# Design review: a minibinder for a Uma2 family endonuclease

The starting design was a 67-residue, largely helical minibinder directed at a bacterial Uma2 family endonuclease, or possibly one domain of it. All structures and binding effects described here came from computation, not from experiment.

Target sequence: MAIRTGITLDEFLTMPETEPPSELIDGELVPGVAPGWNPSDLVGYLYSRLLDHLRLTGQGRVGTEVRHISWPAGRSYLPNVHVTLKDRLPADPDAFRRGPIEVAPDFAIEVLSPDDRPMRILDRLDFYRAAGVRLVWVVDPETRTVRVDGSDGASGLHRAPGTITAEPVLQGLAVDLDDLFASKSS

Starting design: MVVNLKDFLEGLRKYVEKNDSEKDREQLEELEEIVKEREEDVNILLYIVHAAKEEFGSEIVAKILES

A model of the two together, with the target as the first chain:
Amino acid sequence: MAIRTGITLDEFLTMPETEPPSELIDGELVPGVAPGWNPSDLVGYLYSRLLDHLRLTGQGRVGTEVRHISWPAGRSYLPNVHVTLKDRLPADPDAFRRGPIEVAPDFAIEVLSPDDRPMRILDRLDFYRAAGVRLVWVVDPETRTVRVDGSDGASGLHRAPGTITAEPVLQGLAVDLDDLFASKSS
Amino acid sequence: MVVNLKDFLEGLRKYVEKNDSEKDREQLEELEEIVKEREEDVNILLYIVHAAKEEFGSEIVAKILES
């Protein structure tokens, strides 16, 4: 199957949605891949922790697999989990109900699948940084690591034992890496 | 715990040395050249770990990261 190139963002947004959803990167339609059970569990775990935290603290809102777009980059993307802080949420409560999100998140989480290529991961991190995303976690189920990429602080690749935080983007969130990667086997 | 690039590369070199494979040596050399070219990239370790997963397998890489 030939990969279509030269697609504009305007053109992409008129196309029918695929299942799984596709992304648009550098004019290229990038097909989505349905996640396996383990990546899906990690997304769910992280979403649940963030949802509970944000409902308690009011710092912002969290979503999963929500379409975002960037007109300057001509790009459409779907973070596995995103957080948008309160001061960047639209004043109109219906704005998020009416189509793709144009505001880049403050915090994005990417859970890797076996199909993710190294250069595409780096490209995504470069894009997030340029778009103003302040914190990115790249979660790798296979190596049981989390890469923390923070514009406001030290970046690093983390493994158990220990915790990671989302400071200073989110106050008070702490994720224990043994808990994150514990899986359902226990 | 924070993983560092030097220790990861050392672990990979030990694996390649023990395995005594010309293909593995060539693949390691390619990764090491990328490190030299991108030494100031804050995400170079993430790239190298993921590239090593493609070349040597995720089980091998996971074991190296645990040591």

The binder's helix 3 lay across a target helix and the strands beside it. Its Tyr47, His50 and Glu54 gathered around the target's Pro118, while Leu45 and Leu46 met the target's Leu157 and Arg147, respectively. The binder's N-terminus made backbone hydrogen bonds with the target's Leu157, Arg159 and Pro161, and helix 4 rested on the target's Glu142 and Thr143. Each variant was built on, and compared with, the best design so far, called the incumbent.

## The target's Pro118 helix

With Y47A in place, predicted binding fell sharply. The binder's Tyr47 had covered the target's Pro118, Met119 and Leu122, and the alanine variant could not be placed reliably. A methyl group presumably left most of that nonpolar patch uncovered.

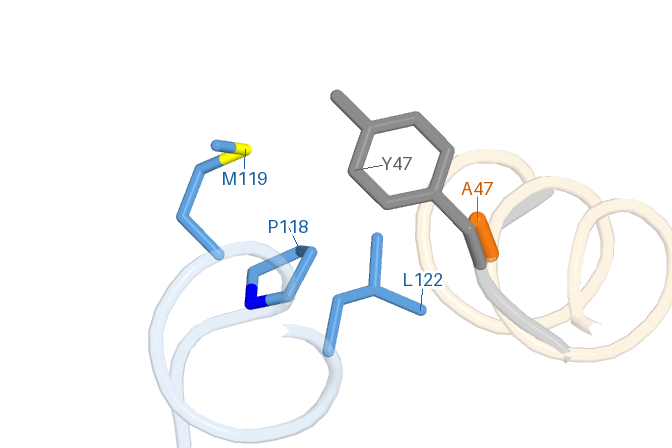
Y47A beside the target's Pro118, Met119 and Leu122, with the old side chain gray, the new one orange and target residues blue. In every panel, a dashed line is a polar contact in that particular model; the text goes by what most predictions agree on, which may be fewer bonds.

The next variant carried Y47T, and predicted affinity worsened greatly, again without a dependable binding mode. Threonine kept a hydroxyl but lacked the ring, suggesting that the patch needed tyrosine's reach and broad face.

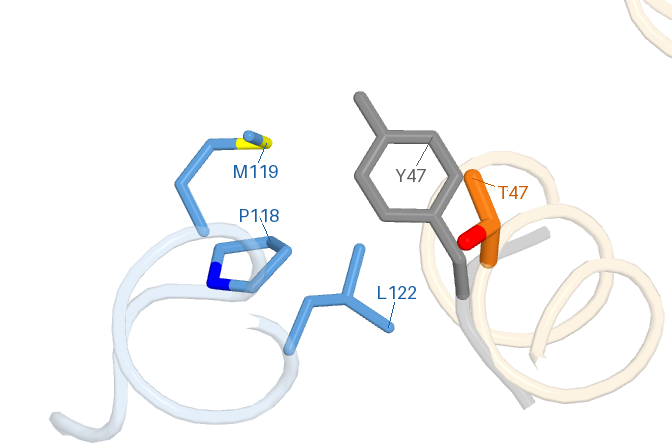
Y47T with the target's Pro118, Met119 and Leu122.

## Helix 3 and its flanks

With V42Y, L46V and E54N, the modelled association seemed to deteriorate. The binder's Tyr42 reached further than valine, hydrogen bonding to the target's Arg129 and Arg147 and lying against Asp149. Val46 still met the target's Arg147, but Asn54 only grazed Pro118, and the binder's Lys53 stopped packing against Glu142. The added contacts did not yield a net gain.

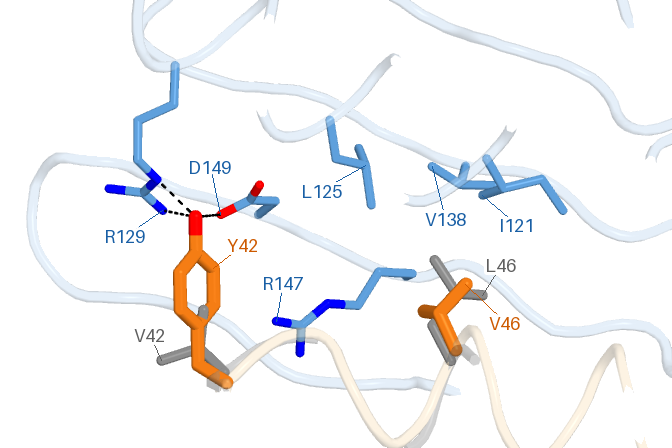
V42Y and L46V among the target's Ile121, Leu125, Arg129, Val138, Arg147 and Asp149.

With V49L, A51M and S58D in place, predicted binding dropped steeply, and no clear placement emerged. The binder's Val49 and Ala51 had only brushed the target, while Ser58 had sat against the target's Glu142. Crowding from the larger side chains or repulsion between Asp58 and that glutamate could have been responsible.

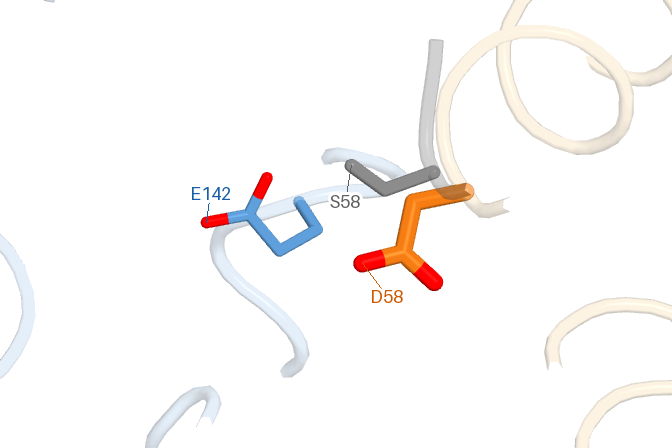
S58D next to the target's Glu142.

Another variant combined R38W, V42Q and L46P. Its predicted affinity was much worse, and its position on the target uncertain. The binder's Arg38 and Val42 had been marginal contacts, whereas Leu46 had leaned on the target's Arg147. Proline may have distorted helix 3, though it was not tested alone.

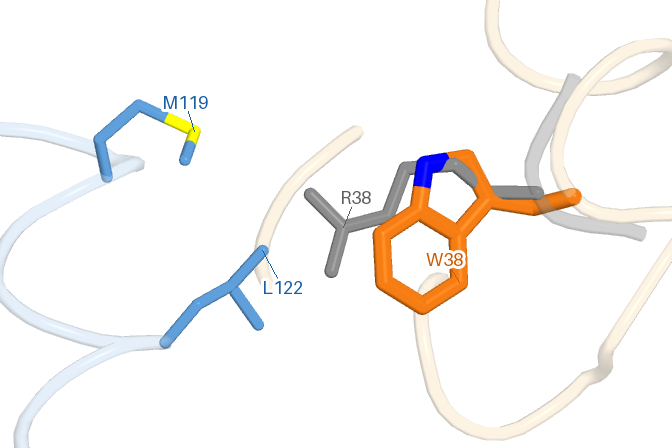
R38W near the target's Met119 and Leu122, with the variant overlaid on the earlier design's pose.

With N43T, V49T and E54R, the modelled association appeared to weaken badly, leaving no trustworthy complex. The binder's Asn43 had touched the target's Leu122 and hydrogen bonded to Arg147, a bond threonine might not reproduce. The variant also made position 49 more polar and reversed the charge beside the target's Pro118, so the cause stayed unresolved.

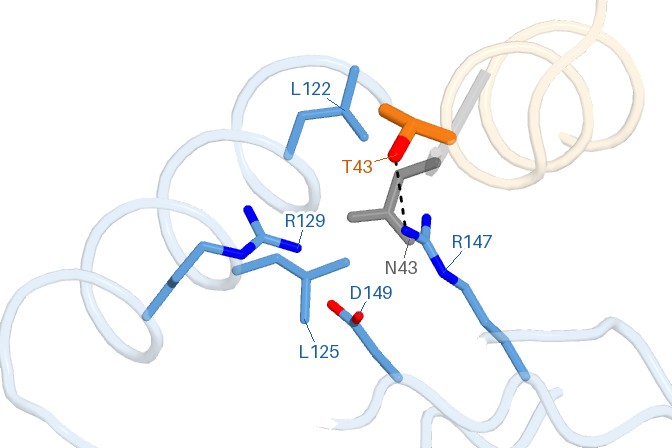
N43T with the target's Leu122, Leu125, Arg129, Arg147 and Asp149.

With H50K, K53R and E54K in place, predicted binding fell heavily, and the binder found no settled orientation. Its His50 had rested on the target's Pro118 and Ile121, Glu54 on Pro118, and Lys53 had formed salt bridges with Asp140 and Glu142. Two new lysines near a largely nonpolar patch may have been a poor match, but their effects were mixed with that of Arg53.

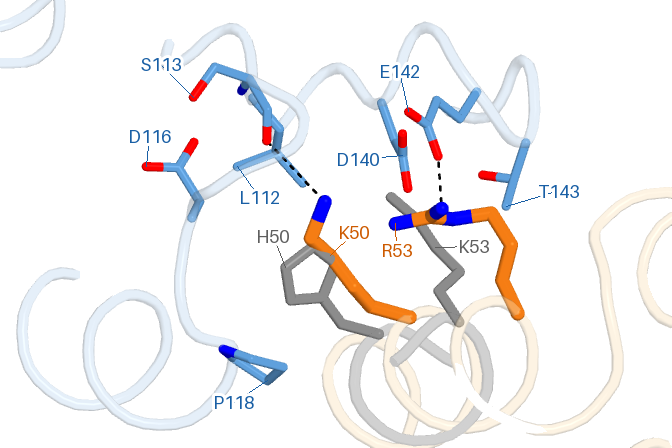
H50K and K53R with the target's Leu112, Asp116, Pro118, Asp140 and Glu142.

K53R was then tried alone, and predicted affinity worsened greatly, with the placement still unreliable. This mutation was therefore sufficient for a loss like the previous one. Arginine preserved the charge, so the target's Asp140, Glu142 and Thr143 probably suited lysine's length and compact tip better than a broad guanidinium group.

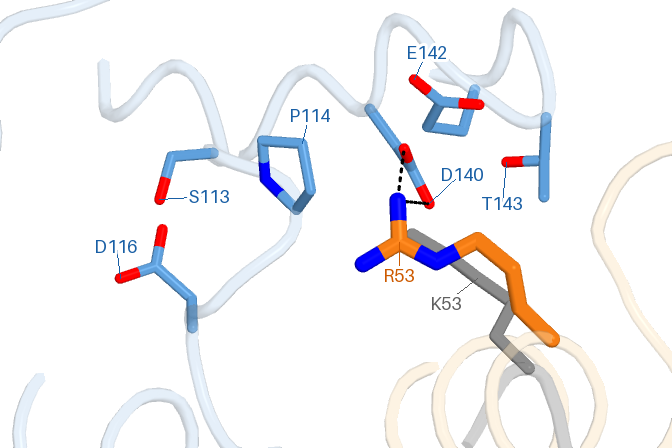
K53R beside the target's Asp140, Glu142 and Thr143.

## The strands bearing Arg147 and Leu157

With V3R, the modelled association seemed to deteriorate severely, and no convincing complex formed. The binder's Val3 had paired its backbone with the target's Leu157 and nestled against Leu157 and Arg159. Arginine likely gave up that compact nonpolar fit while bringing like charges together.

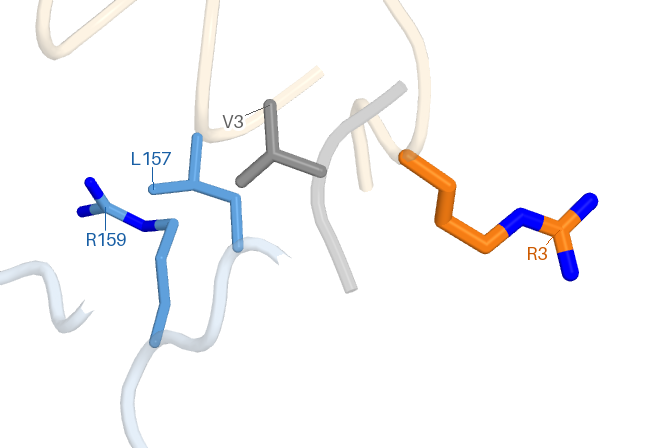
V3R with the target's Leu157 and Arg159.

With L46V in place, predicted binding fell. Both side chains touched the target's Arg147, so the contacts did not explain the loss. The shorter valine may have filled the space less well or favored the helix less. This mutation could also have accounted for the decline of the earlier variant that contained it.

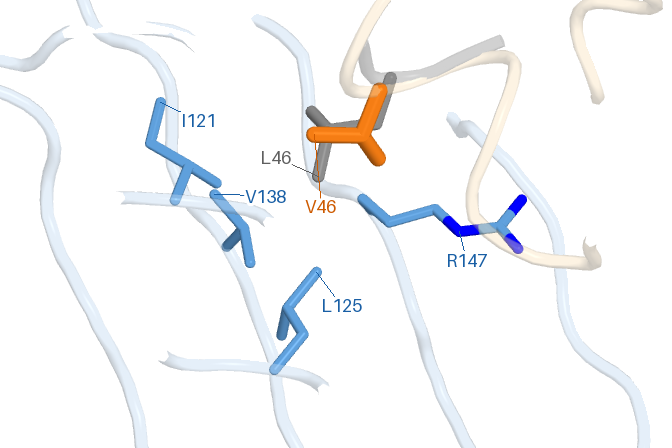
L46V among the target's Ile121, Leu125, Val138 and Arg147.

The next variant carried L45D, and predicted affinity improved. The binder's Leu45 had lain against the target's Leu157, whereas Asp45 packed on Arg147 and formed a salt bridge with it. The binder's Val49 took up contact with Leu157, although Lys53 lost its packing on Glu142. Pairing the arginine's charge while keeping the leucine covered probably explained the gain. This variant became the incumbent, and Asp45 was carried forward.

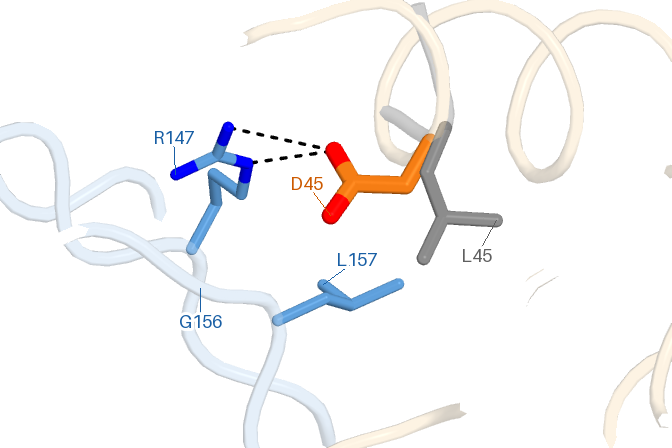
L45D with the target's Arg147, Gly156 and Leu157.

With M1L, N43S and Y47N, the modelled association appeared far weaker, and the docking ambiguous. In the incumbent, Met1 had lain along the target's Arg159 and Pro161, Asn43 had touched Leu125 and bonded to Arg147, and Tyr47 had covered the nonpolar patch. Losing the ring fitted the earlier results at position 47, though all three mutations could have contributed.

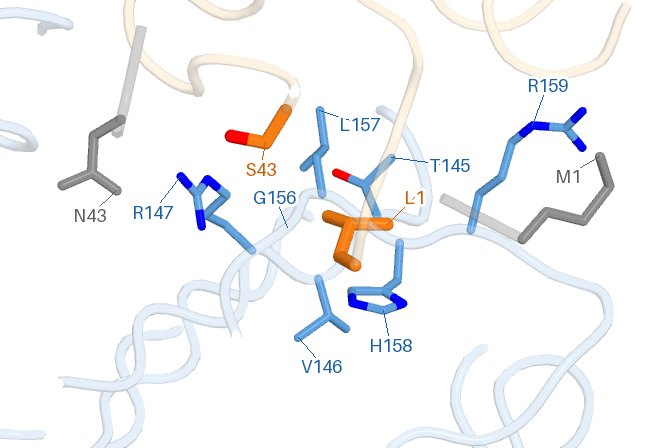
M1L and N43S near the target's Arg147, Leu157 and Arg159, with the variant overlaid on the earlier design's pose.

With E33K, D45P and S58A in place, predicted binding dropped sharply, and the binder could not be positioned with confidence. Its Glu33 had made no lasting target contact, and Ser58 had touched the target's Glu142. Proline removed the charge that paired with the target's Arg147, making D45P a plausible but unproven cause.

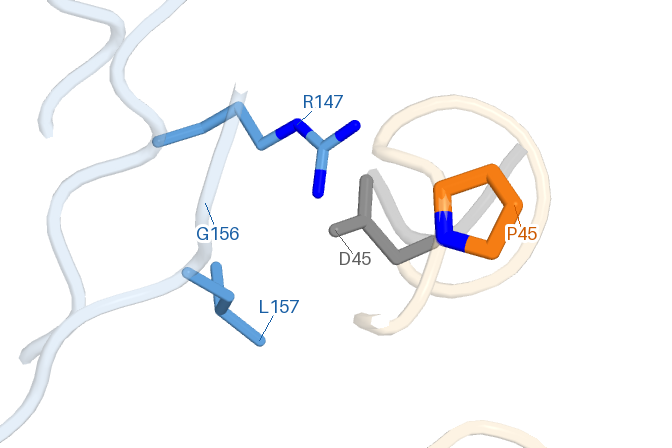
D45P with the target's Arg147, Gly156 and Leu157.

## The target's Leu122, Pro118 and Glu142

Another variant introduced D41M, and predicted affinity was maintained. In the binder's loop, Met41 settled against the target's Leu122, which aspartate had only skimmed, while Leu46 lost a contact with the target's Ile121. The two changes may have cancelled out, and the incumbent stood.

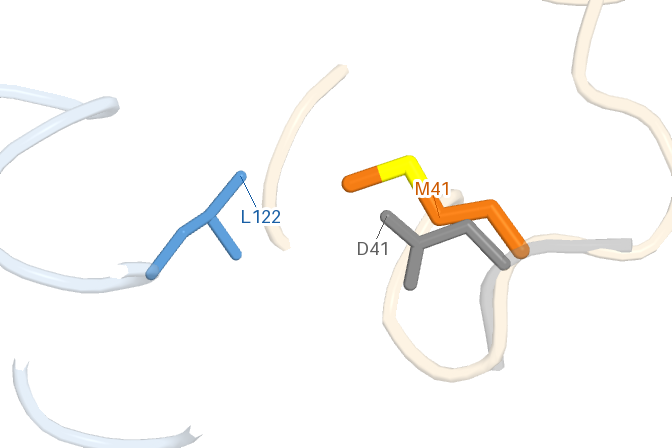
D41M beside the target's Leu122.

With E54A, E55D and S58A, the modelled association seemed to hold. The binder's Ala54 gave up the contact with the target's Pro118, position 55 stayed clear of the target, and Ala58 met Glu142 as serine had. The binder's His50 also lost its packing on the target's Arg117. Neither the glutamates nor the serine hydroxyl appeared essential, which made S58A a less likely cause of the loss seen alongside D45P. The incumbent was retained.

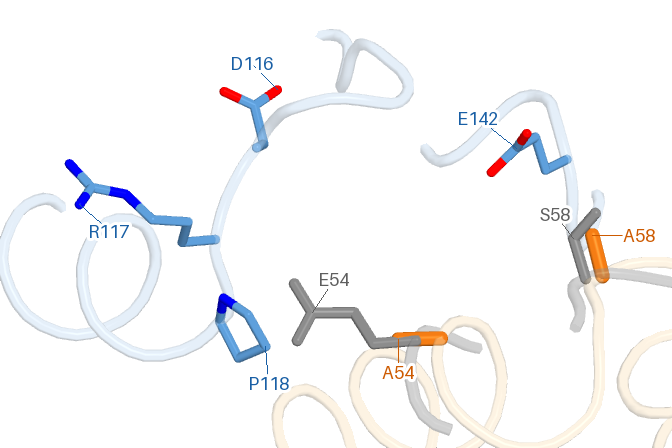
E54A and S58A with the target's Asp116, Arg117, Pro118 and Glu142.

With E17K, H50M and A62R in place, predicted binding rose sharply. The binder's His50 had hydrogen bonded to the backbone of the target's Asp116 and touched Arg117, Pro118 and Ile121. Met50 dropped the first two contacts and added Leu112, an entirely nonpolar setting that should suit a flexible, hydrophobic side chain. On helix 4, Arg62 hydrogen bonded to the backbone of the target's Glu142, which alanine had scarcely reached.

Position 17 stayed away from the target. Elsewhere, the binder's Lys53 regained packing on Glu142 but lost Thr143, and Leu46 left Ile121. Met50 and Arg62 both offered plausible explanations, but neither was isolated. All three mutations were kept.

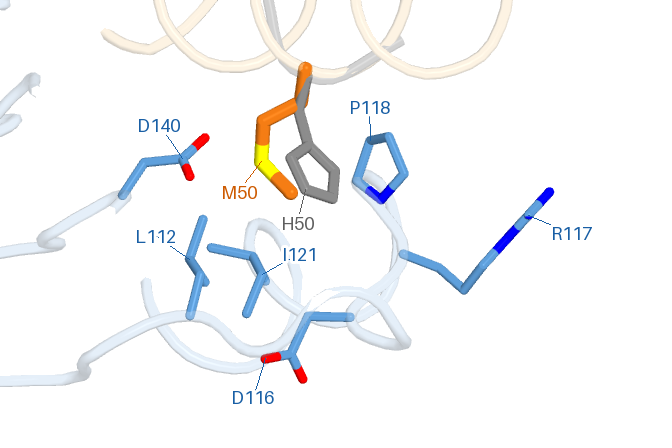
H50M among the target's Leu112, Asp116, Arg117, Pro118, Ile121 and Asp140.

## The complex as a whole

The best design overall combined E17K, L45D, H50M and A62R. It was predicted to bind far better than the starting design, with a confidently modelled interface.

Final design: MVVNLKDFLEGLRKYVKKNDSEKDREQLEELEEIVKEREEDVNIDLYIVMAAKEEFGSEIVRKILES

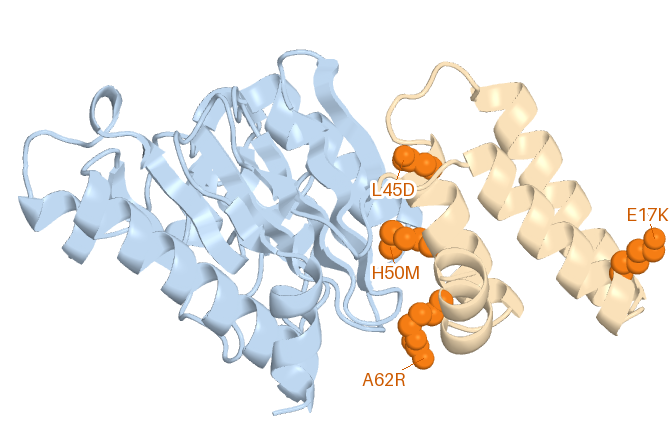
The whole final complex, with the target pale blue, the binder pale orange and side chains that differ from the start as orange spheres.

The predictions favored a broad aromatic side chain at binder position 47 over the target's Pro118, Met119 and Leu122. They also favored aspartate at 45 and leucine at 46 against the target's Arg147, lysine at 53 for Asp140 and Glu142, and a compact nonpolar residue at 3 beside Leu157 and Arg159. Methionine at 50 and arginine at 62 were supported only as part of a combination. Positions 41, 54, 55 and 58 tolerated some substitutions.

The predictions disfavored small residues at 47, valine at 46, and arginine at 3 or 53. Less directly, they argued against proline at 45 or 46 and an acidic residue facing the target's Glu142 from position 58.